Client: I have a nanobody designed against a bacterial abasic site processing protein. How does it sit?

Target sequence: MCGRYTLRTQLNQVLQQFAAESSSATWEPRYNIAPTQHAPVVLIEEERRVLQTMRWGLIPSWAKEASLGAKMINARGETVAEKPAFRAAFKRRRCLIPADGYYEWRRSGAKKQPYYFHQPDDQPFAMAGLWEEWTGEIKGETHPWRSFTIITTESNDQTGKIHDRMPAILTEEDWDLWLDPEFADKPRLQKMLHPLADEEYFEIDQVSTRVNSPKNDSAECVQVEEG

Starting nanobody: QVQLVESGGGLVQAGGSLRLSCAASGFTFSSYVMRWYRQAPGKEREWVAAITAKGLDTYYADSVKGRFTISRDNAKNTVYLQMNSLKPEDTAVYYCNVMAPYGGQGARYYWGQGTQVTVSA

The predicted pose of the binder on its target:
Amino acid sequence: MCGRYTLRTQLNQVLQQFAAESSSATWEPRYNIAPTQHAPVVLIEEERRVLQTMRWGLIPSWAKEASLGAKMINARGETVAEKPAFRAAFKRRRCLIPADGYYEWRRSGAKKQPYYFHQPDDQPFAMAGLWEEWTGEIKGETHPWRSFTIITTESNDQTGKIHDRMPAILTEEDWDLWLDPEFADKPRLQKMLHPLADEEYFEIDQVSTRVNSPKNDSAECVQVEEG
Amino acid sequence: QVQLVESGGGLVQAGGSLRLSCAASGFTFSSYVMRWYRQAPGKEREWVAAITAKGLDTYYADSVKGRFTISRDNAKNTVYLQMNSLKPEDTAVYYCNVMAPYGGQGARYYWGQGTQVTVSA
Repeated sequence: MCGRYTLRTQLNQVLQQFAAESSSATWEPRYNIAPTQHAPVVLIEEERRVLQTMRWGLIPSWAKEASLGAKMINARGETVAEKPAFRAAFKRRRCLIPADGYYEWRRSGAKKQPYYFHQPDDQPFAMAGLWEEWTGEIKGETHPWRSFTIITTESNDQTGKIHDRMPAILTEEDWDLWLDPEFADKPRLQKMLHPLADEEYFEIDQVSTRVNSPKNDSAECVQVEEG
Repeated sequence: QVQLVESGGGLVQAGGSLRLSCAASGFTFSSYVMRWYRQAPGKEREWVAAITAKGLDTYYADSVKGRFTISRDNAKNTVYLQMNSLKPEDTAVYYCNVMAPYGGQGARYYWGQGTQVTVSA
């Protein structure tokens, strides 16, 4: 389960790398993005590639309460096209979630040790995602809310040393078709959602348990610890 | 400036064939996925076919599989749609399309003016 990630990269660099424009988003670098928080996503809107912030935890359009989104922070790629919470978004509301690293916890008996997965040069990568618009009340405000989920796959051999799931990573050659709300080749879309083939893609560092609290959002979260 | 110019449309009887062309300029053609869409009168525009930048993979809407073939010639900056076994339901304006960079930052869809295909019963 991908439940924490980073986007430490400056907004202008993210926009340039994803060939996106900011529609209304502002963004400060983050070291510990957690569920229910807002984070950047890249999507097609009005025929343009744009970056917007959305709430992490997809709220299905039919939901009675926003709280349902807390259970929808990940979608399993193997079943995403068929699950009631995700199948509508899979058809027409696909997105990219920029990240420059993510955390997973390795279980060893009663202990959980956090590890940070990032490219050697800390370059951003794209996680496959879905988004949705839900109209309803959150904390006394009623209006359209946008939310997203991160699609996961089985881990490859590298990432499987820590955890059995990983985010679905999309390489740049897939971004155009993945983002296109009118592209309807379901077998092709499904095939994009595979474990990352490059088993040397990440550096994997043990980091301190400081990251366990989402309130800790500083560079110390990514500090390497020798275990 | 990105420009896309479709040609090759026309009137054809059911069962016939047409080949559409789309000449592209103003961007690095060989780096981008190219697509065909169509729009029939009174209907929403729909995706028809796509071809990857290197031309190694092609994709088709279910309604045209087995009858239409998309191809590209990167030396000529041109994408094609060979349409065989045409049906009256294929009557539409056909557009080619690319998602390519524009101004400062960002990318957007660019459309050609379209070419009319009319299939008579």

Consultant: Every structure and outcome here is computed, with no binding measurements behind it. Numbering runs sequentially along each chain, without an antibody scheme.

The nanobody covers a largely acidic surface. In CDR1, Arg35 forms salt bridges with target Asp176 and Asp180, while Val33 rests on target Asp176 and Leu177. In CDR2, Tyr59 lies against target Leu177, Phe183, Asp185 and Arg188, hydrogen bonding to the last. CDR3 pairs backbones with the target, Ala107 with target Ala19 and Arg49, and Tyr109 with target Glu47. The framework contributes Tyr37, Arg45, Trp47 and Trp111.

Client: What happens with V33F, Y59V and R108H together?

Consultant: The predicted effect is strongly negative. Binder Val59 loses target Leu177, Asp185 and the hydrogen bond to Arg188. Binder Phe33 and Arg35 both lose target Asp176, while His108 in CDR3 still touches target Arg48. A new salt bridge from binder Asp57 to target Arg188 apparently cannot compensate, though no substitution can be blamed alone.

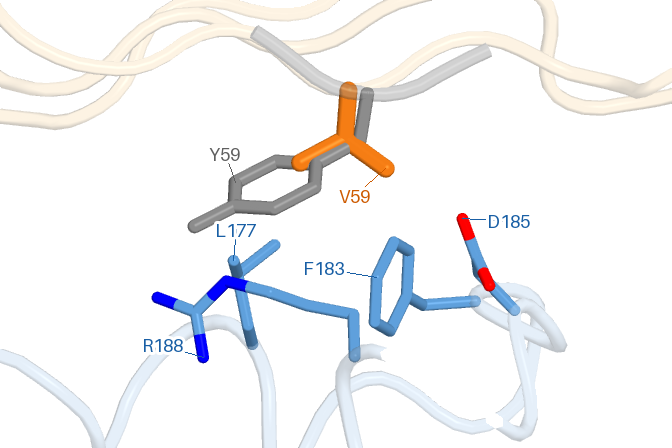
Y59V beside target Leu177, Phe183, Asp185 and Arg188, with the old side chain gray, the new one orange and target residues blue. In every panel, a dashed line is a polar contact in that particular model; the description keeps to bonds found in a majority of the models.

Client: And Y102H, in CDR3?

Consultant: Predicted affinity is essentially unchanged. Binder Tyr102 hydrogen bonds to target Glu21 and leans on Arg48, whereas histidine makes no lasting contact. Binder Arg108 gains a salt bridge to that glutamate, which may offset the loss. The starting design remains the current lead.

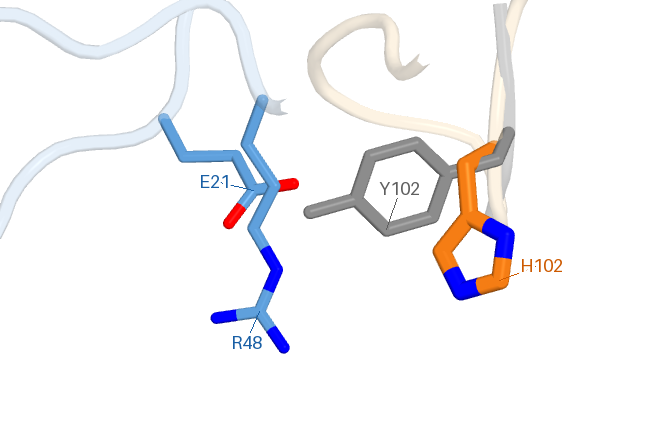
Y102H with target Glu21 and Arg48.

Client: What about Y109L?

Consultant: It is disfavored by the calculation. Leucine keeps the backbone pairing and packing with target Glu47, but has no hydroxyl to hydrogen bond with target Asp180. This suggests that the position benefits from a polar group able to reach that carboxylate.

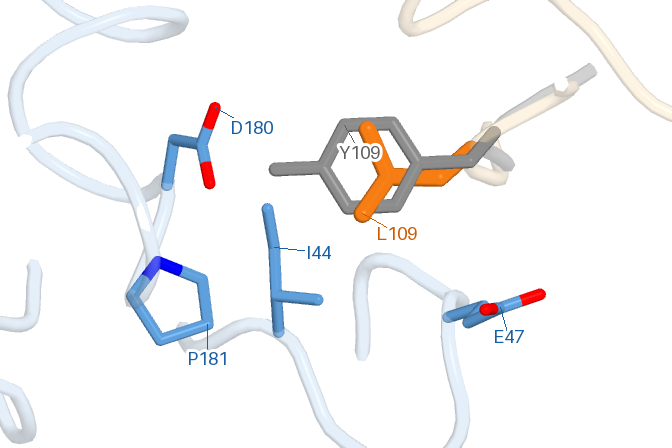
Y109L among target Ile44, Glu47, Asp180 and Pro181.

Client: How does a mutant with Y59R, R108Q and Y109R fare?

Consultant: Predicted affinity is much lower. It replaces two interface tyrosines and the binder arginine that lies against target Arg48. The nanobody has no reliable placement, so there are no new contacts to explain which change matters.

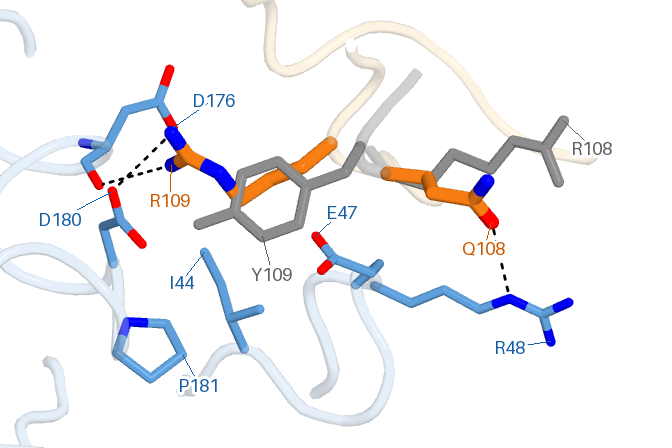
Y109R and R108Q with target Ile44, Glu47, Arg48, Asp176, Asp180 and Pro181.

Client: Suppose R35L, A107G and Y109F are combined.

Consultant: The calculation heavily disfavors that mutant. Binder Leu35 only grazes target Leu177 and Asp180, giving up the arginine's salt bridges. Binder Phe109 fits against target Ile44, Glu47 and Asp180 but lacks the hydroxyl's hydrogen bond, and Gly107 preserves the backbone pairing. Leaving the target aspartates with fewer polar partners is a plausible cause, although the substitutions are not separated.

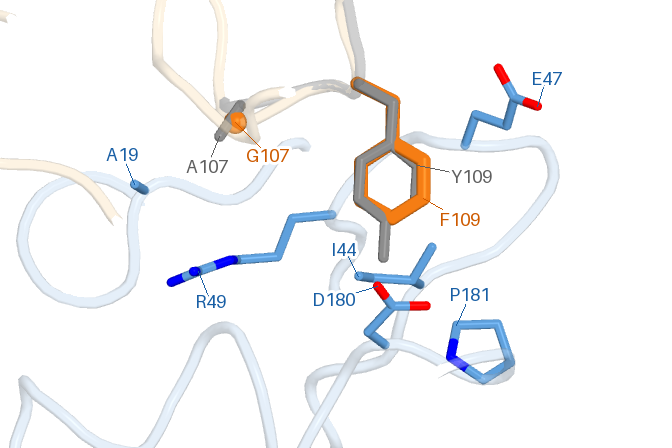
Y109F and A107G with target Ala19, Ile44, Glu47, Arg49, Asp180 and Pro181.

Client: What do Y59W, G106W and A107E do?

Consultant: Their predicted effect is large and negative, and no dependable complex emerges. In the current lead, binder Gly106 skims target Ala19, Ala20 and Glu21, next to the backbone pairing at Ala107. Added bulk or another negative charge might fit poorly, but contacts cannot confirm that.

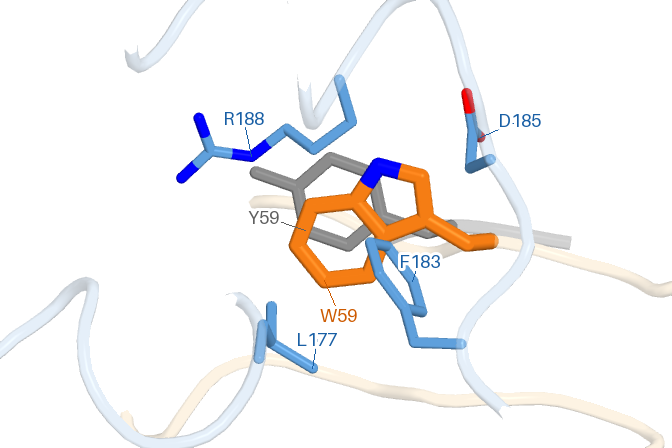
Y59W with target Leu177, Phe183, Asp185 and Arg188.

Client: And R35V with Y102F?

Consultant: Predicted affinity is lower. Neither new side chain holds a contact, so the salt bridges to target Asp176 and Asp180 disappear along with the hydrogen bond to target Glu21. Binder Arg45 also loses its bridge to target Glu182. Since Y102H sheds that position's contacts without a predicted penalty, I suspect the missing charge at 35, though this pair does not isolate it.

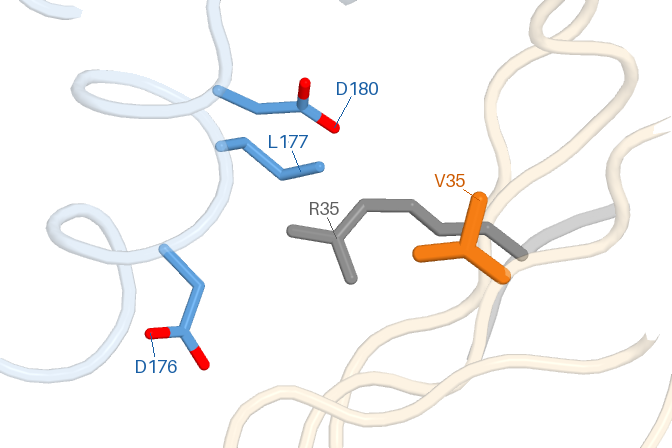
R35V with target Asp176, Leu177 and Asp180.

Client: What does G106W do by itself?

Consultant: The predicted effect is negative. Where glycine only brushes the target loop, tryptophan presses against its Ala20 and Glu21 and hydrogen bonds to the latter. Those added contacts do not explain the result. Perhaps CDR3 needs the backbone freedom that glycine allows.

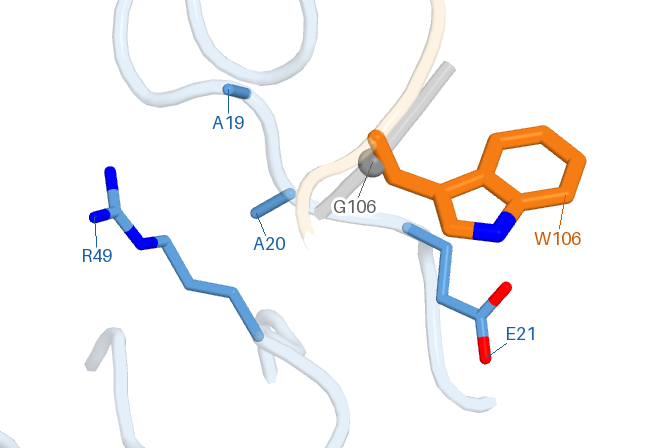
G106W with target Ala19, Ala20, Glu21 and Arg49.

Client: How about Y109K?

Consultant: It is favored by the calculation and becomes the current lead. Lysine retains the backbone pairing and packing with target Glu47, and replaces tyrosine's hydrogen bond with salt bridges to target Asp180 and Glu182. Binder Met99 gains contact with target Arg48 and Arg49, and the backbone of binder Gly106 bonds to target Glu21.

A flexible chain with a positive tip seems to suit this acidic spot, where leucine offers only packing. Arginine appears here only in a heavily disfavored triple mutant, so I cannot extend that to every positive residue.

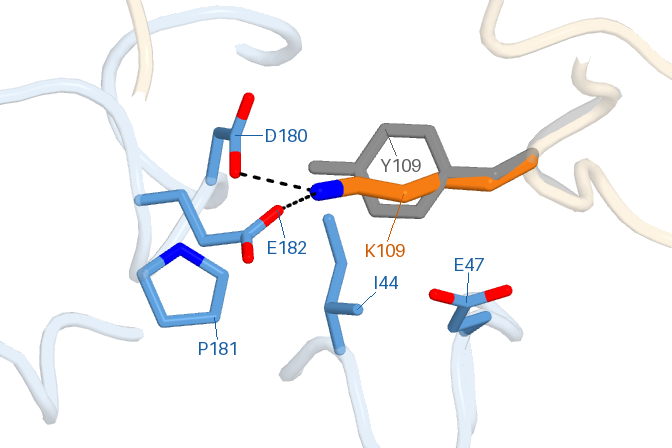
Y109K among target Ile44, Glu47, Asp180, Pro181 and Glu182.

Client: On that background, what about A50S and K54S in CDR2?

Consultant: Predicted affinity is higher, and both are carried forward. The contacts offer no clear reason. Binder Ala50 lightly touches target Leu177 and Phe183, serine there has no stable partner, and position 54 has none before or after. Some interactions even vanish, including binder Tyr37's hydrogen bond to target Asp180 and binder Arg45's bridge to target Glu47.

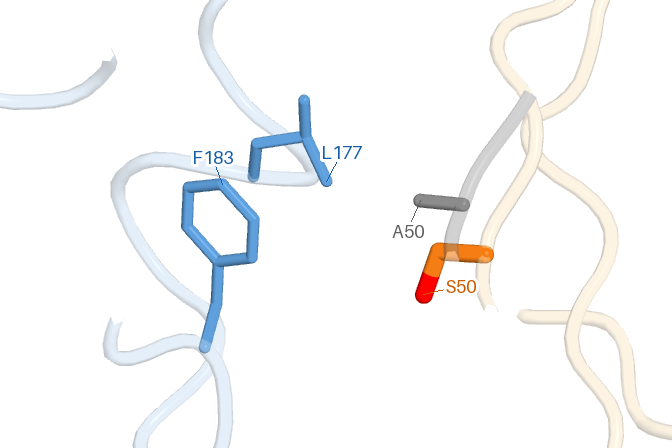
A50S with target Leu177 and Phe183.

Client: What follows from Y59R, P101V and R108E?

Consultant: That mutant is strongly disfavored by the calculation, which finds no trustworthy binding arrangement. In the current lead, binder Arg108 bridges to target Glu21 despite lying near the positive target Arg48, and binder Pro101 hardly reaches target Ala19. Glutamate at 108 could swap one repulsion for another, and Tyr59's ring is removed too, but the cause is unresolved.

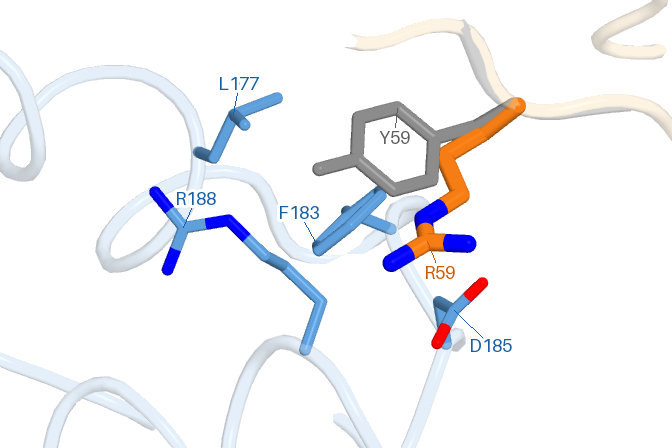
Y59R laid onto the earlier design's pose, with target Leu177, Phe183, Asp185 and Arg188.

Client: And R35E with Y59K?

Consultant: Predicted affinity falls sharply, again without a credible pose. Judging from the current lead, binder Glu35 would face target Asp176 and Asp180, turning attraction into repulsion. Binder Lys59 would replace an aromatic ring with a positive charge near target Arg188. Either could contribute.

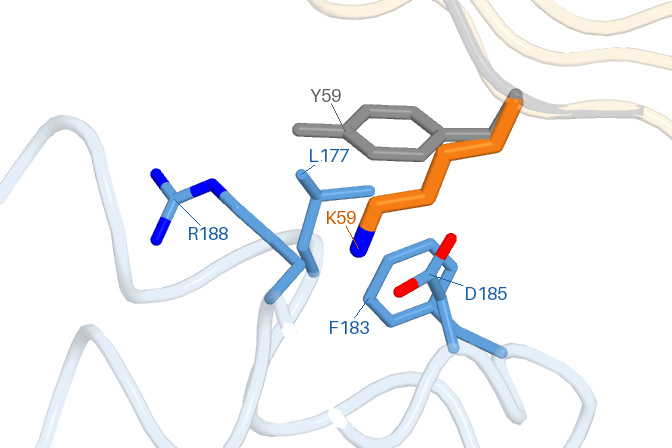
Y59K laid onto the earlier design's pose, with target Leu177, Phe183, Asp185 and Arg188.

Client: What about R35K, S50A and P101S?

Consultant: The predicted effect is positive, making this the current lead. Binder Lys35 keeps the bridges to target Asp176 and Asp180, which fits a preference for positive charge there. Restored binder Ala50 grazes target Leu177, and Ser101, like proline, only skims target Ala19.

In the framework, Tyr37 moves its hydrogen bond from target Glu182 back to Asp180, and Arg45 gains bridges to target Glu47 and Glu182. That network may help, but the credit belongs to the three substitutions jointly.

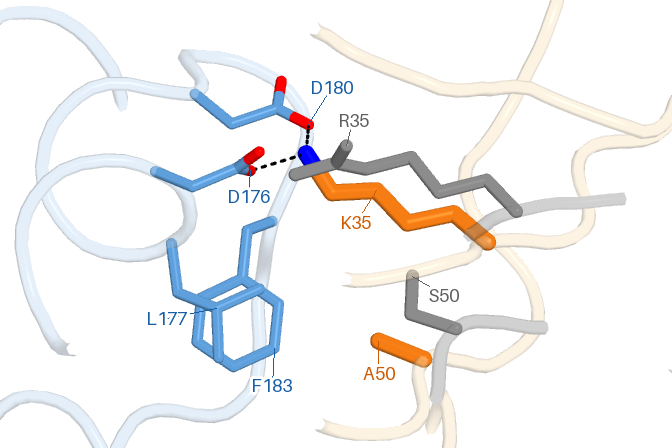
R35K and S50A with target Asp176, Leu177, Asp180 and Phe183.

Client: How does V33F do as a single substitution?

Consultant: Predicted affinity is lower, so valine stays. Phenylalanine touches the same target residues, Asp176 and Leu177, while binder Tyr59 loses contact with target Asp185. The larger ring may nudge the neighboring interface without finding a new partner.

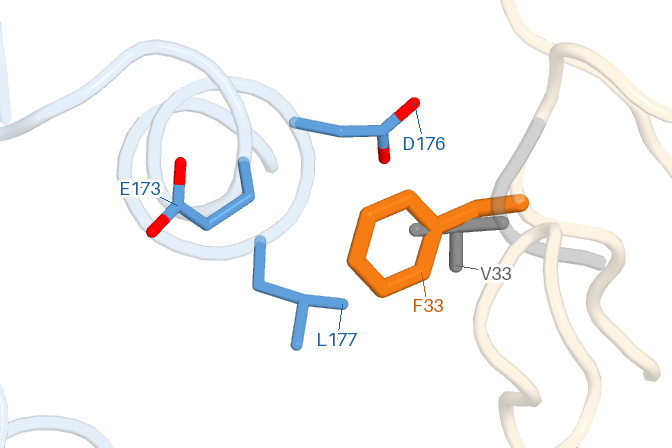
V33F with target Glu173, Asp176 and Leu177.

Client: And S101Q?

Consultant: The predicted effect is about neutral, and serine is kept. Glutamine settles against target Ala19, which serine scarcely reaches, but closer contact at this CDR3 position seems to add little.

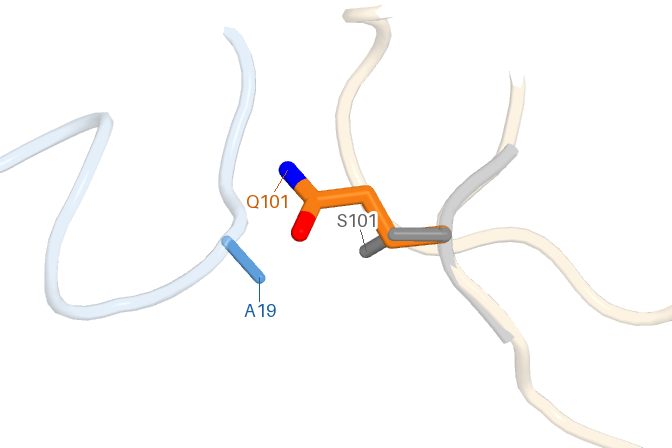
S101Q with target Ala19.

Client: Which design comes out best overall?

Consultant: The one carrying R35K, K54S, P101S and Y109K. Its predicted affinity is much higher than the starting design's, and its interface is modelled with confidence.

Final nanobody: QVQLVESGGGLVQAGGSLRLSCAASGFTFSSYVMKWYRQAPGKEREWVAAITASGLDTYYADSVKGRFTISRDNAKNTVYLQMNSLKPEDTAVYYCNVMASYGGQGARKYWGQGTQVTVSA

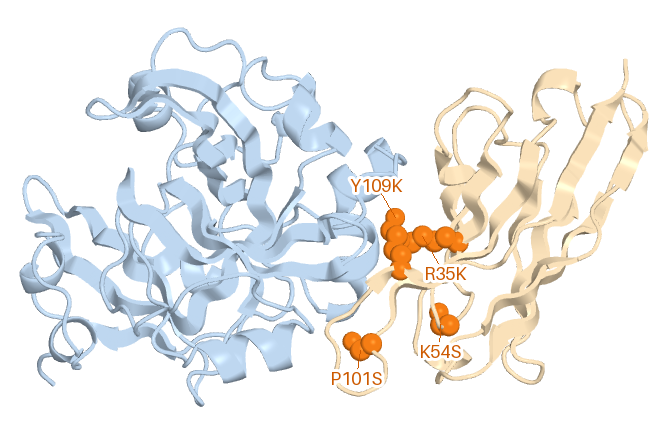
The whole final complex, with the target pale blue, the binder pale orange and side chains that differ from the start as orange spheres.

Client: So what does this target want from a binder?

Consultant: The predictions favor positive side chains facing target Asp176, Asp180 and Glu182: lysine or arginine at binder position 35, and lysine at 109, the only gain isolated by a single substitution. Around them, the favored designs keep framework Tyr37, Arg45, Trp47 and Trp111, Met99 against target Ile44, and the CDR3 backbone pairing with target Ala19, Glu47 and Arg49.

They also keep binder Tyr59, whose ring and hydroxyl suit the patch around target Leu177, Phe183 and Arg188. Every mutant replacing it is strongly disfavored, though each carries other substitutions. Binder positions 101 and 102 appear more tolerant.

The predictions argue against hydrophobic or acidic residues at binder position 35, leucine at 109, and bulky rings in place of Val33 or Gly106, even where the ring adds contact.